# Binding a strand-and-turn surface on a YtkA-like domain

How can an antibody cover exposed hydrophobic side chains while satisfying the polar groups beside them? This site on a YtkA-like domain-containing protein from Bradyrhizobium mixes leucines, a valine and aromatic rings with a glycine-rich turn bearing an aspartate. All structures and binding effects here are computed rather than measured, and may be mistaken.

Target sequence: MRSAGYAWYLVTIAALAASPVTAQQPPLALHIHTEHAMFQVLISPGHVGTDSFVLQLMSGDGSLLPVKEATLTLSLPGRGIAPLARKATLGGDGYWHVADVPIPQPGRWHLRIDARTASQNITLEDDVEVPAR

Starting antibody Fv: VH: EVQLVQSGAEVKKPGSSVKVSCKASGGSFRTDIFSWVRQAPGQGLEWMGAIFIIFGSTNYAQKFQGRVTITADESTSTAYMELSSLRSEDTAVYYCARSTVARSYFQYWGQGTLVTVSS VL: NFMLTQPHSVSESPGKTVTISCTRSSGSIGKNEVQWYQQRPGSAPTTVIYENNKRPSGVPDRFSGSIDSSSNSASLTISGLKTEDEADYYCQSAQSGPYNRIFGGGTKLTVL

A model of the two together, with the target as the first chain:
Amino acid sequence: MRSAGYAWYLVTIAALAASPVTAQQPPLALHIHTEHAMFQVLISPGHVGTDSFVLQLMSGDGSLLPVKEATLTLSLPGRGIAPLARKATLGGDGYWHVADVPIPQPGRWHLRIDARTASQNITLEDDVEVPAR
Amino acid sequence: EVQLVQSGAEVKKPGSSVKVSCKASGGSFRTDIFSWVRQAPGQGLEWMGAIFIIFGSTNYAQKFQGRVTITADESTSTAYMELSSLRSEDTAVYYCARSTVARSYFQYWGQGTLVTVSS
Amino acid sequence: NFMLTQPHSVSESPGKTVTISCTRSSGSIGKNEVQWYQQRPGSAPTTVIYENNKRPSGVPDRFSGSIDSSSNSASLTISGLKTEDEADYYCQSAQSGPYNRIFGGGTKLTVL
Repeated sequence: MRSAGYAWYLVTIAALAASPVTAQQPPLALHIHTEHAMFQVLISPGHVGTDSFVLQLMSGDGSLLPVKEATLTLSLPGRGIAPLARKATLGGDGYWHVADVPIPQPGRWHLRIDARTASQNITLEDDVEVPAR
Repeated sequence: EVQLVQSGAEVKKPGSSVKVSCKASGGSFRTDIFSWVRQAPGQGLEWMGAIFIIFGSTNYAQKFQGRVTITADESTSTAYMELSSLRSEDTAVYYCARSTVARSYFQYWGQGTLVTVSS
Repeated sequence: NFMLTQPHSVSESPGKTVTISCTRSSGSIGKNEVQWYQQRPGSAPTTVIYENNKRPSGVPDRFSGSIDSSSNSASLTISGLKTEDEADYYCQSAQSGPYNRIFGGGTKLTVL
């Protein structure tokens, strides 16, 4: 059982100072799974602004899928923001990365990951609550 | 001021195991990826495997599958690599290397640990 | 698995420019990011190029990286060579099936 949702918030203002610089939201971690696939996603710093994504793309048994191409799509339904789609790159660490993703406002963002292997296309989706700075 | 400090050199007999430690300071230990890379005397770099600590996920190069175990201890901010069934060709300097979520290259390297396997 | 092939050694005079190649044996070089690492004798490697052509902070701009899809290779170019650039250089890229991180065999740069 993960300790979901608990974090230091980048919120502010004690009697001593404005906002504490060290009170930042920790990165957001997602586990998106079905019987046949398990995607783990780390979003850093995990709030409004510019975020980086690391994707661990696995089959249902936990082994890495031989993914040839991966695309991240983020949307915020009902807010007039066009969906953002970005290709992920296979990084030097062996995981899939999407750098410098703009998240312009807080809310319940819809996250979609499309992963293509030699034999199939796999799509997993989830929602993630992205806090303000 | 990220630093990686590895355990000292070891001399081992064939058939035994070695466990090398890599103590990290600075940065965000839990969200980083720790890799182990070795280099035999006069040879090039060879990736052995990695751990993505927040997920507890390990991935190993096929060559080492079954002989290598990579672990981490969050309470001490220390990553470990254990190599079993040692052979003379496992004589090498073993490096830990650290990547962050933001960039996927090895941003920080430990100083290396010489492991000598001889009878 | 693919291989990354580098020349065993290169040499050049101070102040000149050297290019170290890294040729991928199968699949496109551009499919996966290429990193370059410098290793001076007796020291751990350090990164001089990441994401094909980017420099970490503190790496001089005389180090540059490029990709050439026609030759299926990456290149590290070092201009204005200094004696301190004498080192071994490794390219590296990742593989997704089977999962691995592939290093080139390394290139010994001698600055004469």

Numbering runs sequentially along each chain. Each mutant is built on and compared with the reference, the best design so far.

## The target's turn and the light-chain edge

Heavy-chain S104V seems to hurt predicted binding. The CDR-H3 serine lies against target G91 and H97, and its backbone hydrogen-bonds to that of target D93. The mutant cannot be placed reliably, but a branched side chain may crowd this close approach. Serine stays.

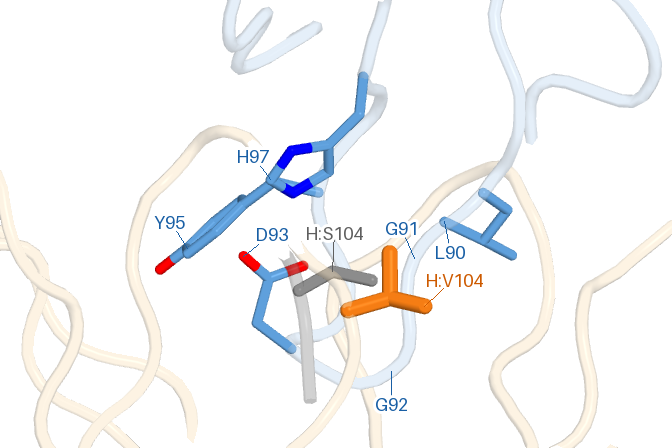
Heavy-chain S104V is overlaid on the reference pose, with the old side chain gray, the new one orange and target residues, including G91, D93 and H97, blue. The close-ups each come from a single predicted structure, whose polar contacts are dashed; the description keeps to bonds found in a majority of the models.

Introduced into the reference, light-chain N32Y produces a predicted loss in binding and is dropped. The CDR-L1 asparagine only grazes target L90, and the mutant's binding geometry is uncertain, so the contacts leave the loss unexplained.

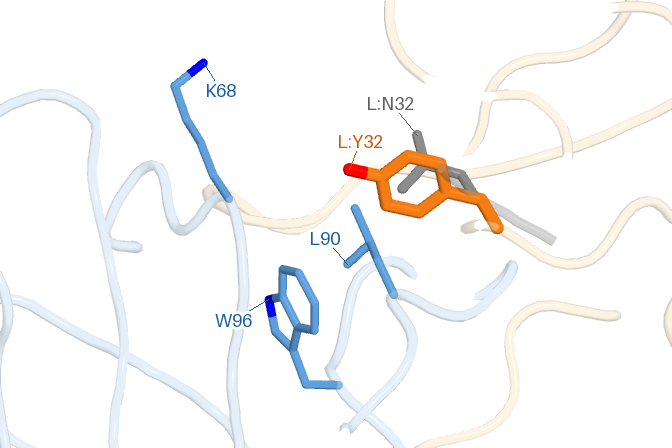
Light-chain N32Y is overlaid on the reference pose near target K68, L90 and W96.

With light-chain S96P, binding is expected to increase. The CDR-L3 serine hydrogen-bonds to the backbone of target V67, whereas proline rests against target L90. Hydrogen bonds also disappear between heavy-chain S57 and target Q40, and between light-chain Y99 and the target D93 backbone. Nonpolar packing and a stiffer loop may outweigh these bonds, for which water competes. This mutant becomes the reference.

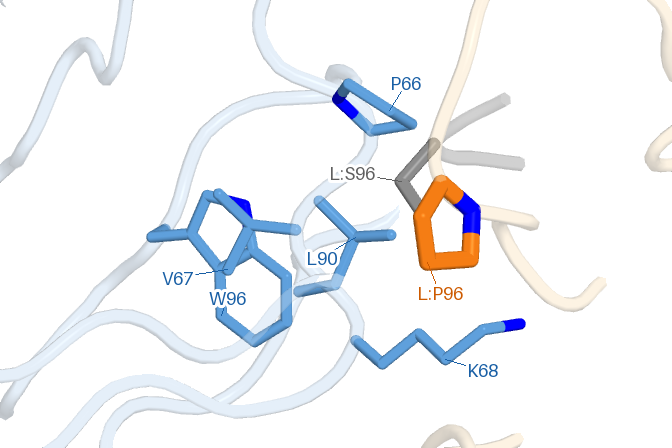
Light-chain S96P is shown with target V67, L90 and W96.

## CDR-H3 and its neighbours

Heavy-chain V101T + light-chain E51L + light-chain Q92Y seems to hurt predicted binding badly. Heavy-chain V101 spans target L42, S44, S52, F53 and V54, of which threonine keeps only L42 and V54. Light-chain L51 packs against target T89, which the glutamate only brushes, while light-chain Y92 preserves the glutamine's packing and hydrogen bond to the target G92 backbone. A hydroxyl in a largely nonpolar patch is a plausible cost, though no substitution is tested alone. None is kept.

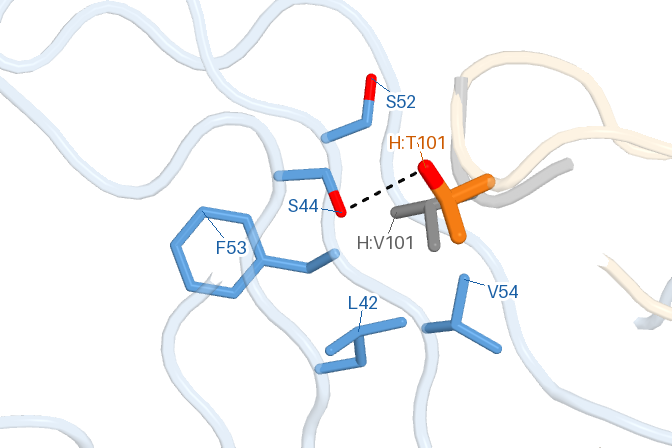
Heavy-chain V101T is shown with target L42, S44, S52, F53 and V54.

In the reference, heavy-chain S35Y + N59I + S104W produces a large predicted loss in binding. Beforehand, heavy-chain S35 makes no consistent contact, N59 touches target L64, and S104 meets target H97 and bonds backbone to backbone with target G92. The mutant has no dependable pose. The added rings may not fit, but the blame cannot be divided, and the reference stands.

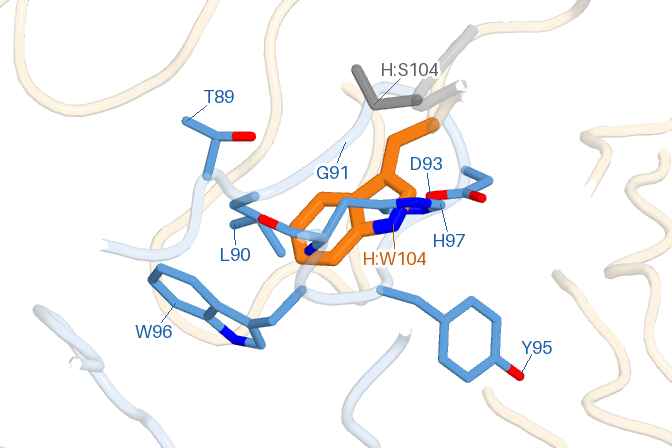
Heavy-chain S104W is overlaid on the reference pose near target G91, D93 and H97.

When light-chain N32Y is tried alongside light-chain P96, binding is expected to fall sharply. The asparagine again only skims target L90, and the tyrosine cannot be positioned with confidence. Losses in both backgrounds suggest that a bulky ring disturbs this edge or the loop itself. Asparagine stays.

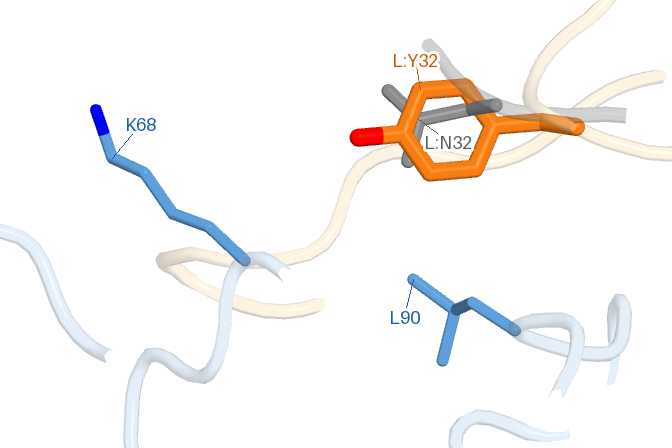
Light-chain N32Y is shown with target K68 and L90.

Heavy-chain S104I seems to weaken predicted binding greatly and is set aside. The serine's backbone bond to target G92 and contact with target H97 give way to an uncertain pose. Like valine, isoleucine is probably too large for a spot where the two backbones meet.

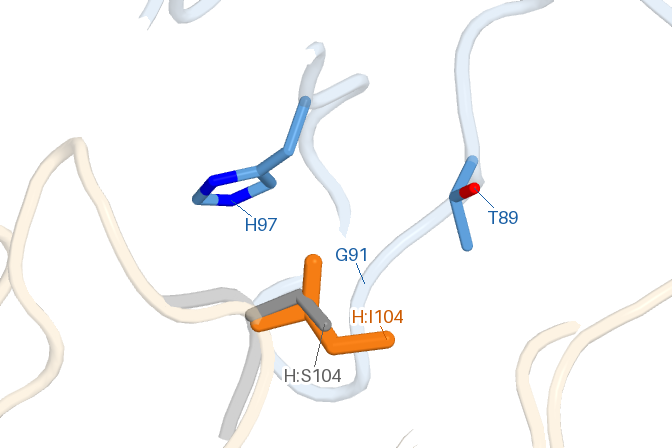
Heavy-chain S104I is shown with target T89, G91 and H97.

Introduced into the reference, heavy-chain R103V produces a large predicted gain in binding. The arginine makes only glancing contact with target H97, A99 and D100, and valine is similarly peripheral to target D93 and H97. Direct contacts therefore do not explain the gain. Valine may steady CDR-H3 or avoid the cost of partly desolvating a charge. The substitution is carried forward.

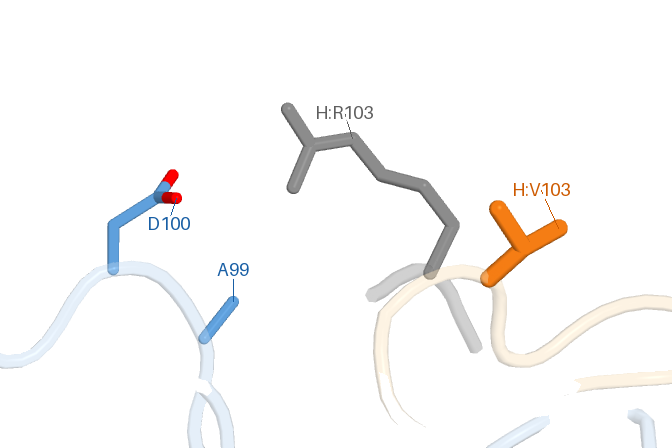
Heavy-chain R103V is shown with target A99 and D100.

## The strand face and the rim

With heavy-chain F55I, binding is expected to drop steeply. The CDR-H2 phenylalanine covers target A29, Q40, V41 and L42, while isoleucine reaches only target Q40 and Q56. Both side chains are hydrophobic, so the ring's breadth and flatness probably matter on these strands. Phenylalanine stays.

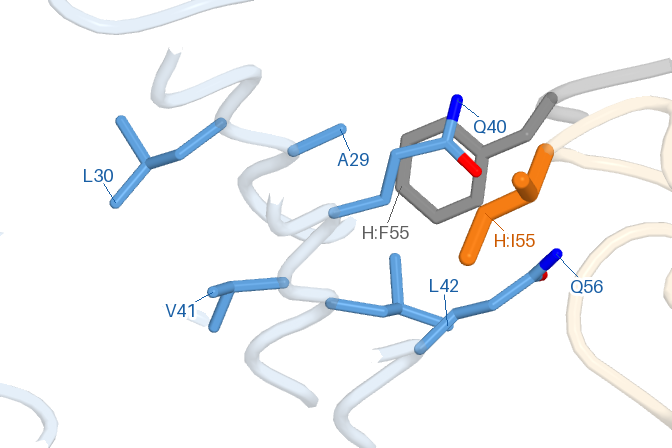
Heavy-chain F55I is shown with target A29, Q40, V41, L42 and Q56.

Heavy-chain R30K + heavy-chain Y105H + light-chain N32D seems to help predicted binding. Heavy-chain position 30 has no lasting contact either way, heavy-chain 105 gives up a faint touch on target D93, and light-chain 32 still grazes target L90. Elsewhere, light-chain E33 gains a hydrogen bond to target T89, and light-chain P96 and Y99 gain packing against target W96 and L90, respectively. Heavy-chain F55 loses target A29. The benefit may come from a better-seated light chain, although no single substitution can be credited. All three enter the reference.

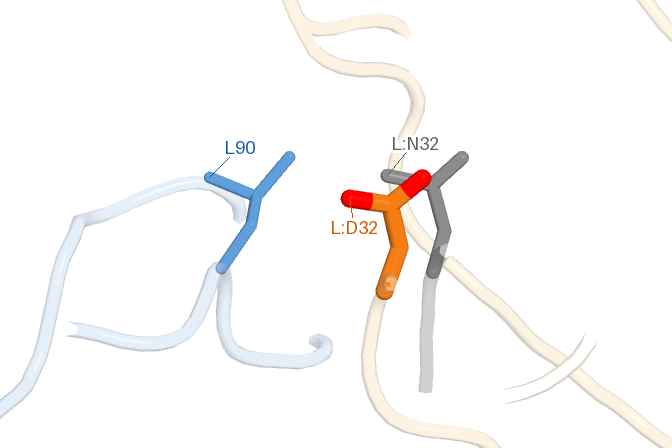
Light-chain N32D is shown with target L90.

## Where both chains meet the turn

Placed in this reference, heavy-chain S104Y produces a large predicted loss in binding. Tyrosine keeps the serine's backbone bonds to target G92 and D93 and its contact with target H97, and adds target A99. Heavy-chain F55 regains target A29, and light-chain D32 settles against target L90. However, light-chain Y99 loses its packing against target L90 and its hydrogen bonds to target W96 and the L65 backbone. Making room for the ring may shift the Fv at the light chain's expense, so a substitution must be judged across the whole interface. Serine stays.

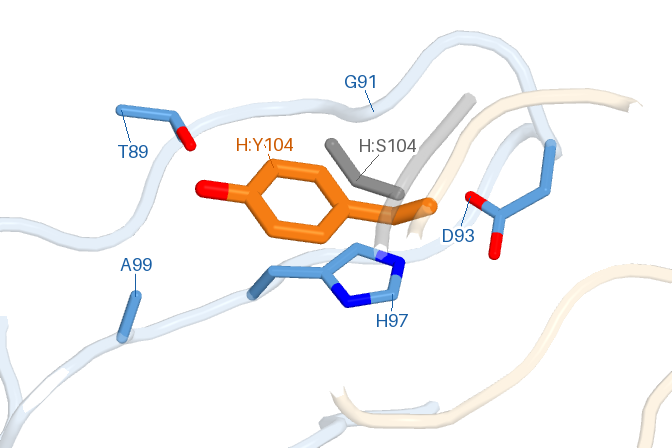
Heavy-chain S104Y is shown with target G91, D93, H97 and A99.

For heavy-chain F55T + light-chain Q35Y + light-chain R101N, binding is expected to decrease greatly. In the reference, heavy-chain F55 covers target H31, Q40, V41 and L42, and light-chain Q35 brushes target G92. Light-chain R101 lies against target D93 and G94, hydrogen-bonding to the D93 backbone. The mutant's contacts are uncertain, but shortening the phenylalanine and arginine could loosen the hold on strands and turn together. The set is discarded.

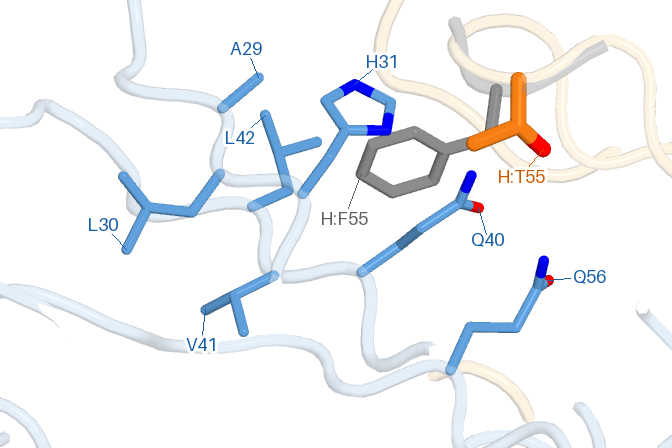
Heavy-chain F55T is overlaid on the reference pose near target H31, Q40, V41 and L42.

Heavy-chain I54K + heavy-chain S104H + light-chain P96M seems to damage predicted binding severely. It replaces an isoleucine touching target L42, the serine paired with the target's turn, and a proline resting on target L90 and W96. No reliable pose emerges. Charge beside a leucine, crowding at the turn and a looser CDR-L3 could each contribute, and the reference is unchanged.

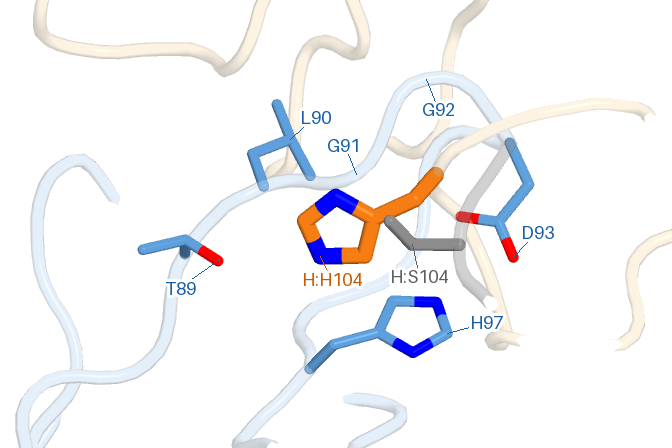
Heavy-chain S104H is overlaid on the reference pose near target G91, G92, D93 and H97.

Introduced into the reference, heavy-chain I33T + S104I + Q107E produces a large predicted loss in binding and is not kept. Heavy-chain I33 ordinarily meets target Y95, S104 pairs with the backbone of target G92 and D93, and Q107 has no regular target partner. The new contacts cannot be assigned. Heavy-chain S104I is a likely contributor, given its effect alone in an earlier reference, but the others may matter too.

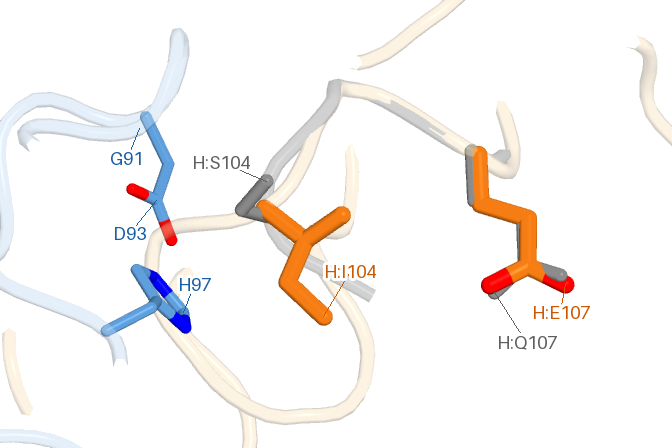
Heavy-chain S104I and Q107E are overlaid on the reference pose with target G91, D93 and H97.

## The interface as a whole

The best design carries heavy-chain R30K + R103V + Y105H and light-chain N32D + S96P. It is predicted to bind far better than the start, with a confidently modelled interface.

Its sequence: VH: EVQLVQSGAEVKKPGSSVKVSCKASGGSFKTDIFSWVRQAPGQGLEWMGAIFIIFGSTNYAQKFQGRVTITADESTSTAYMELSSLRSEDTAVYYCARSTVAVSHFQYWGQGTLVTVSS VL: NFMLTQPHSVSESPGKTVTISCTRSSGSIGKDEVQWYQQRPGSAPTTVIYENNKRPSGVPDRFSGSIDSSSNSASLTISGLKTEDEADYYCQSAQPGPYNRIFGGGTKLTVL

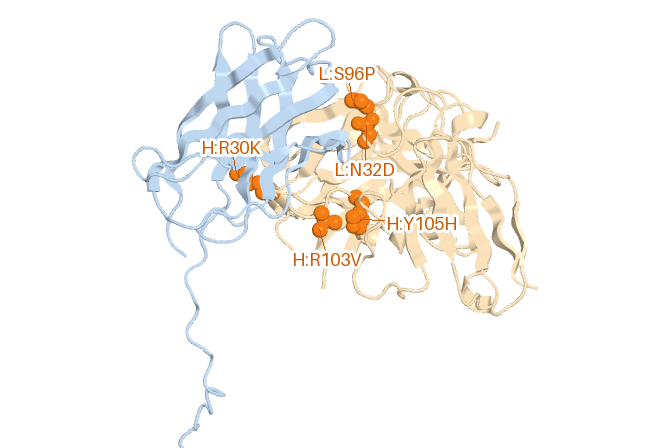
The final complex shows the target in pale blue and the binder in pale orange, with side chains that differ from the start as orange spheres.

On the target's strands, the predictions favor nonpolar coverage, especially an aromatic ring at heavy-chain 55 and valine at heavy-chain 101. Heavy-chain I33, F52 and I54 complete the patch over target L42, V54 and Y95. At the turn, they favor a small serine at heavy-chain 104, whose backbone pairs with target G92 and D93, supported by hydrogen bonds from heavy-chain S99 and light-chain Q92 and R101. At heavy-chain 103, valine is preferred to arginine.

Along the light-chain edge, the favored arrangement puts light-chain P96 and Y99 against target L90 and W96, with light-chain E33 hydrogen-bonded to target T89. The predictions argue against enlarging heavy-chain 104, placing tyrosine at light-chain 32 or removing the ring at heavy-chain 55. Less certainly, since those substitutions come only in combinations, they also discourage polar residues in the heavy chain's hydrophobic patch.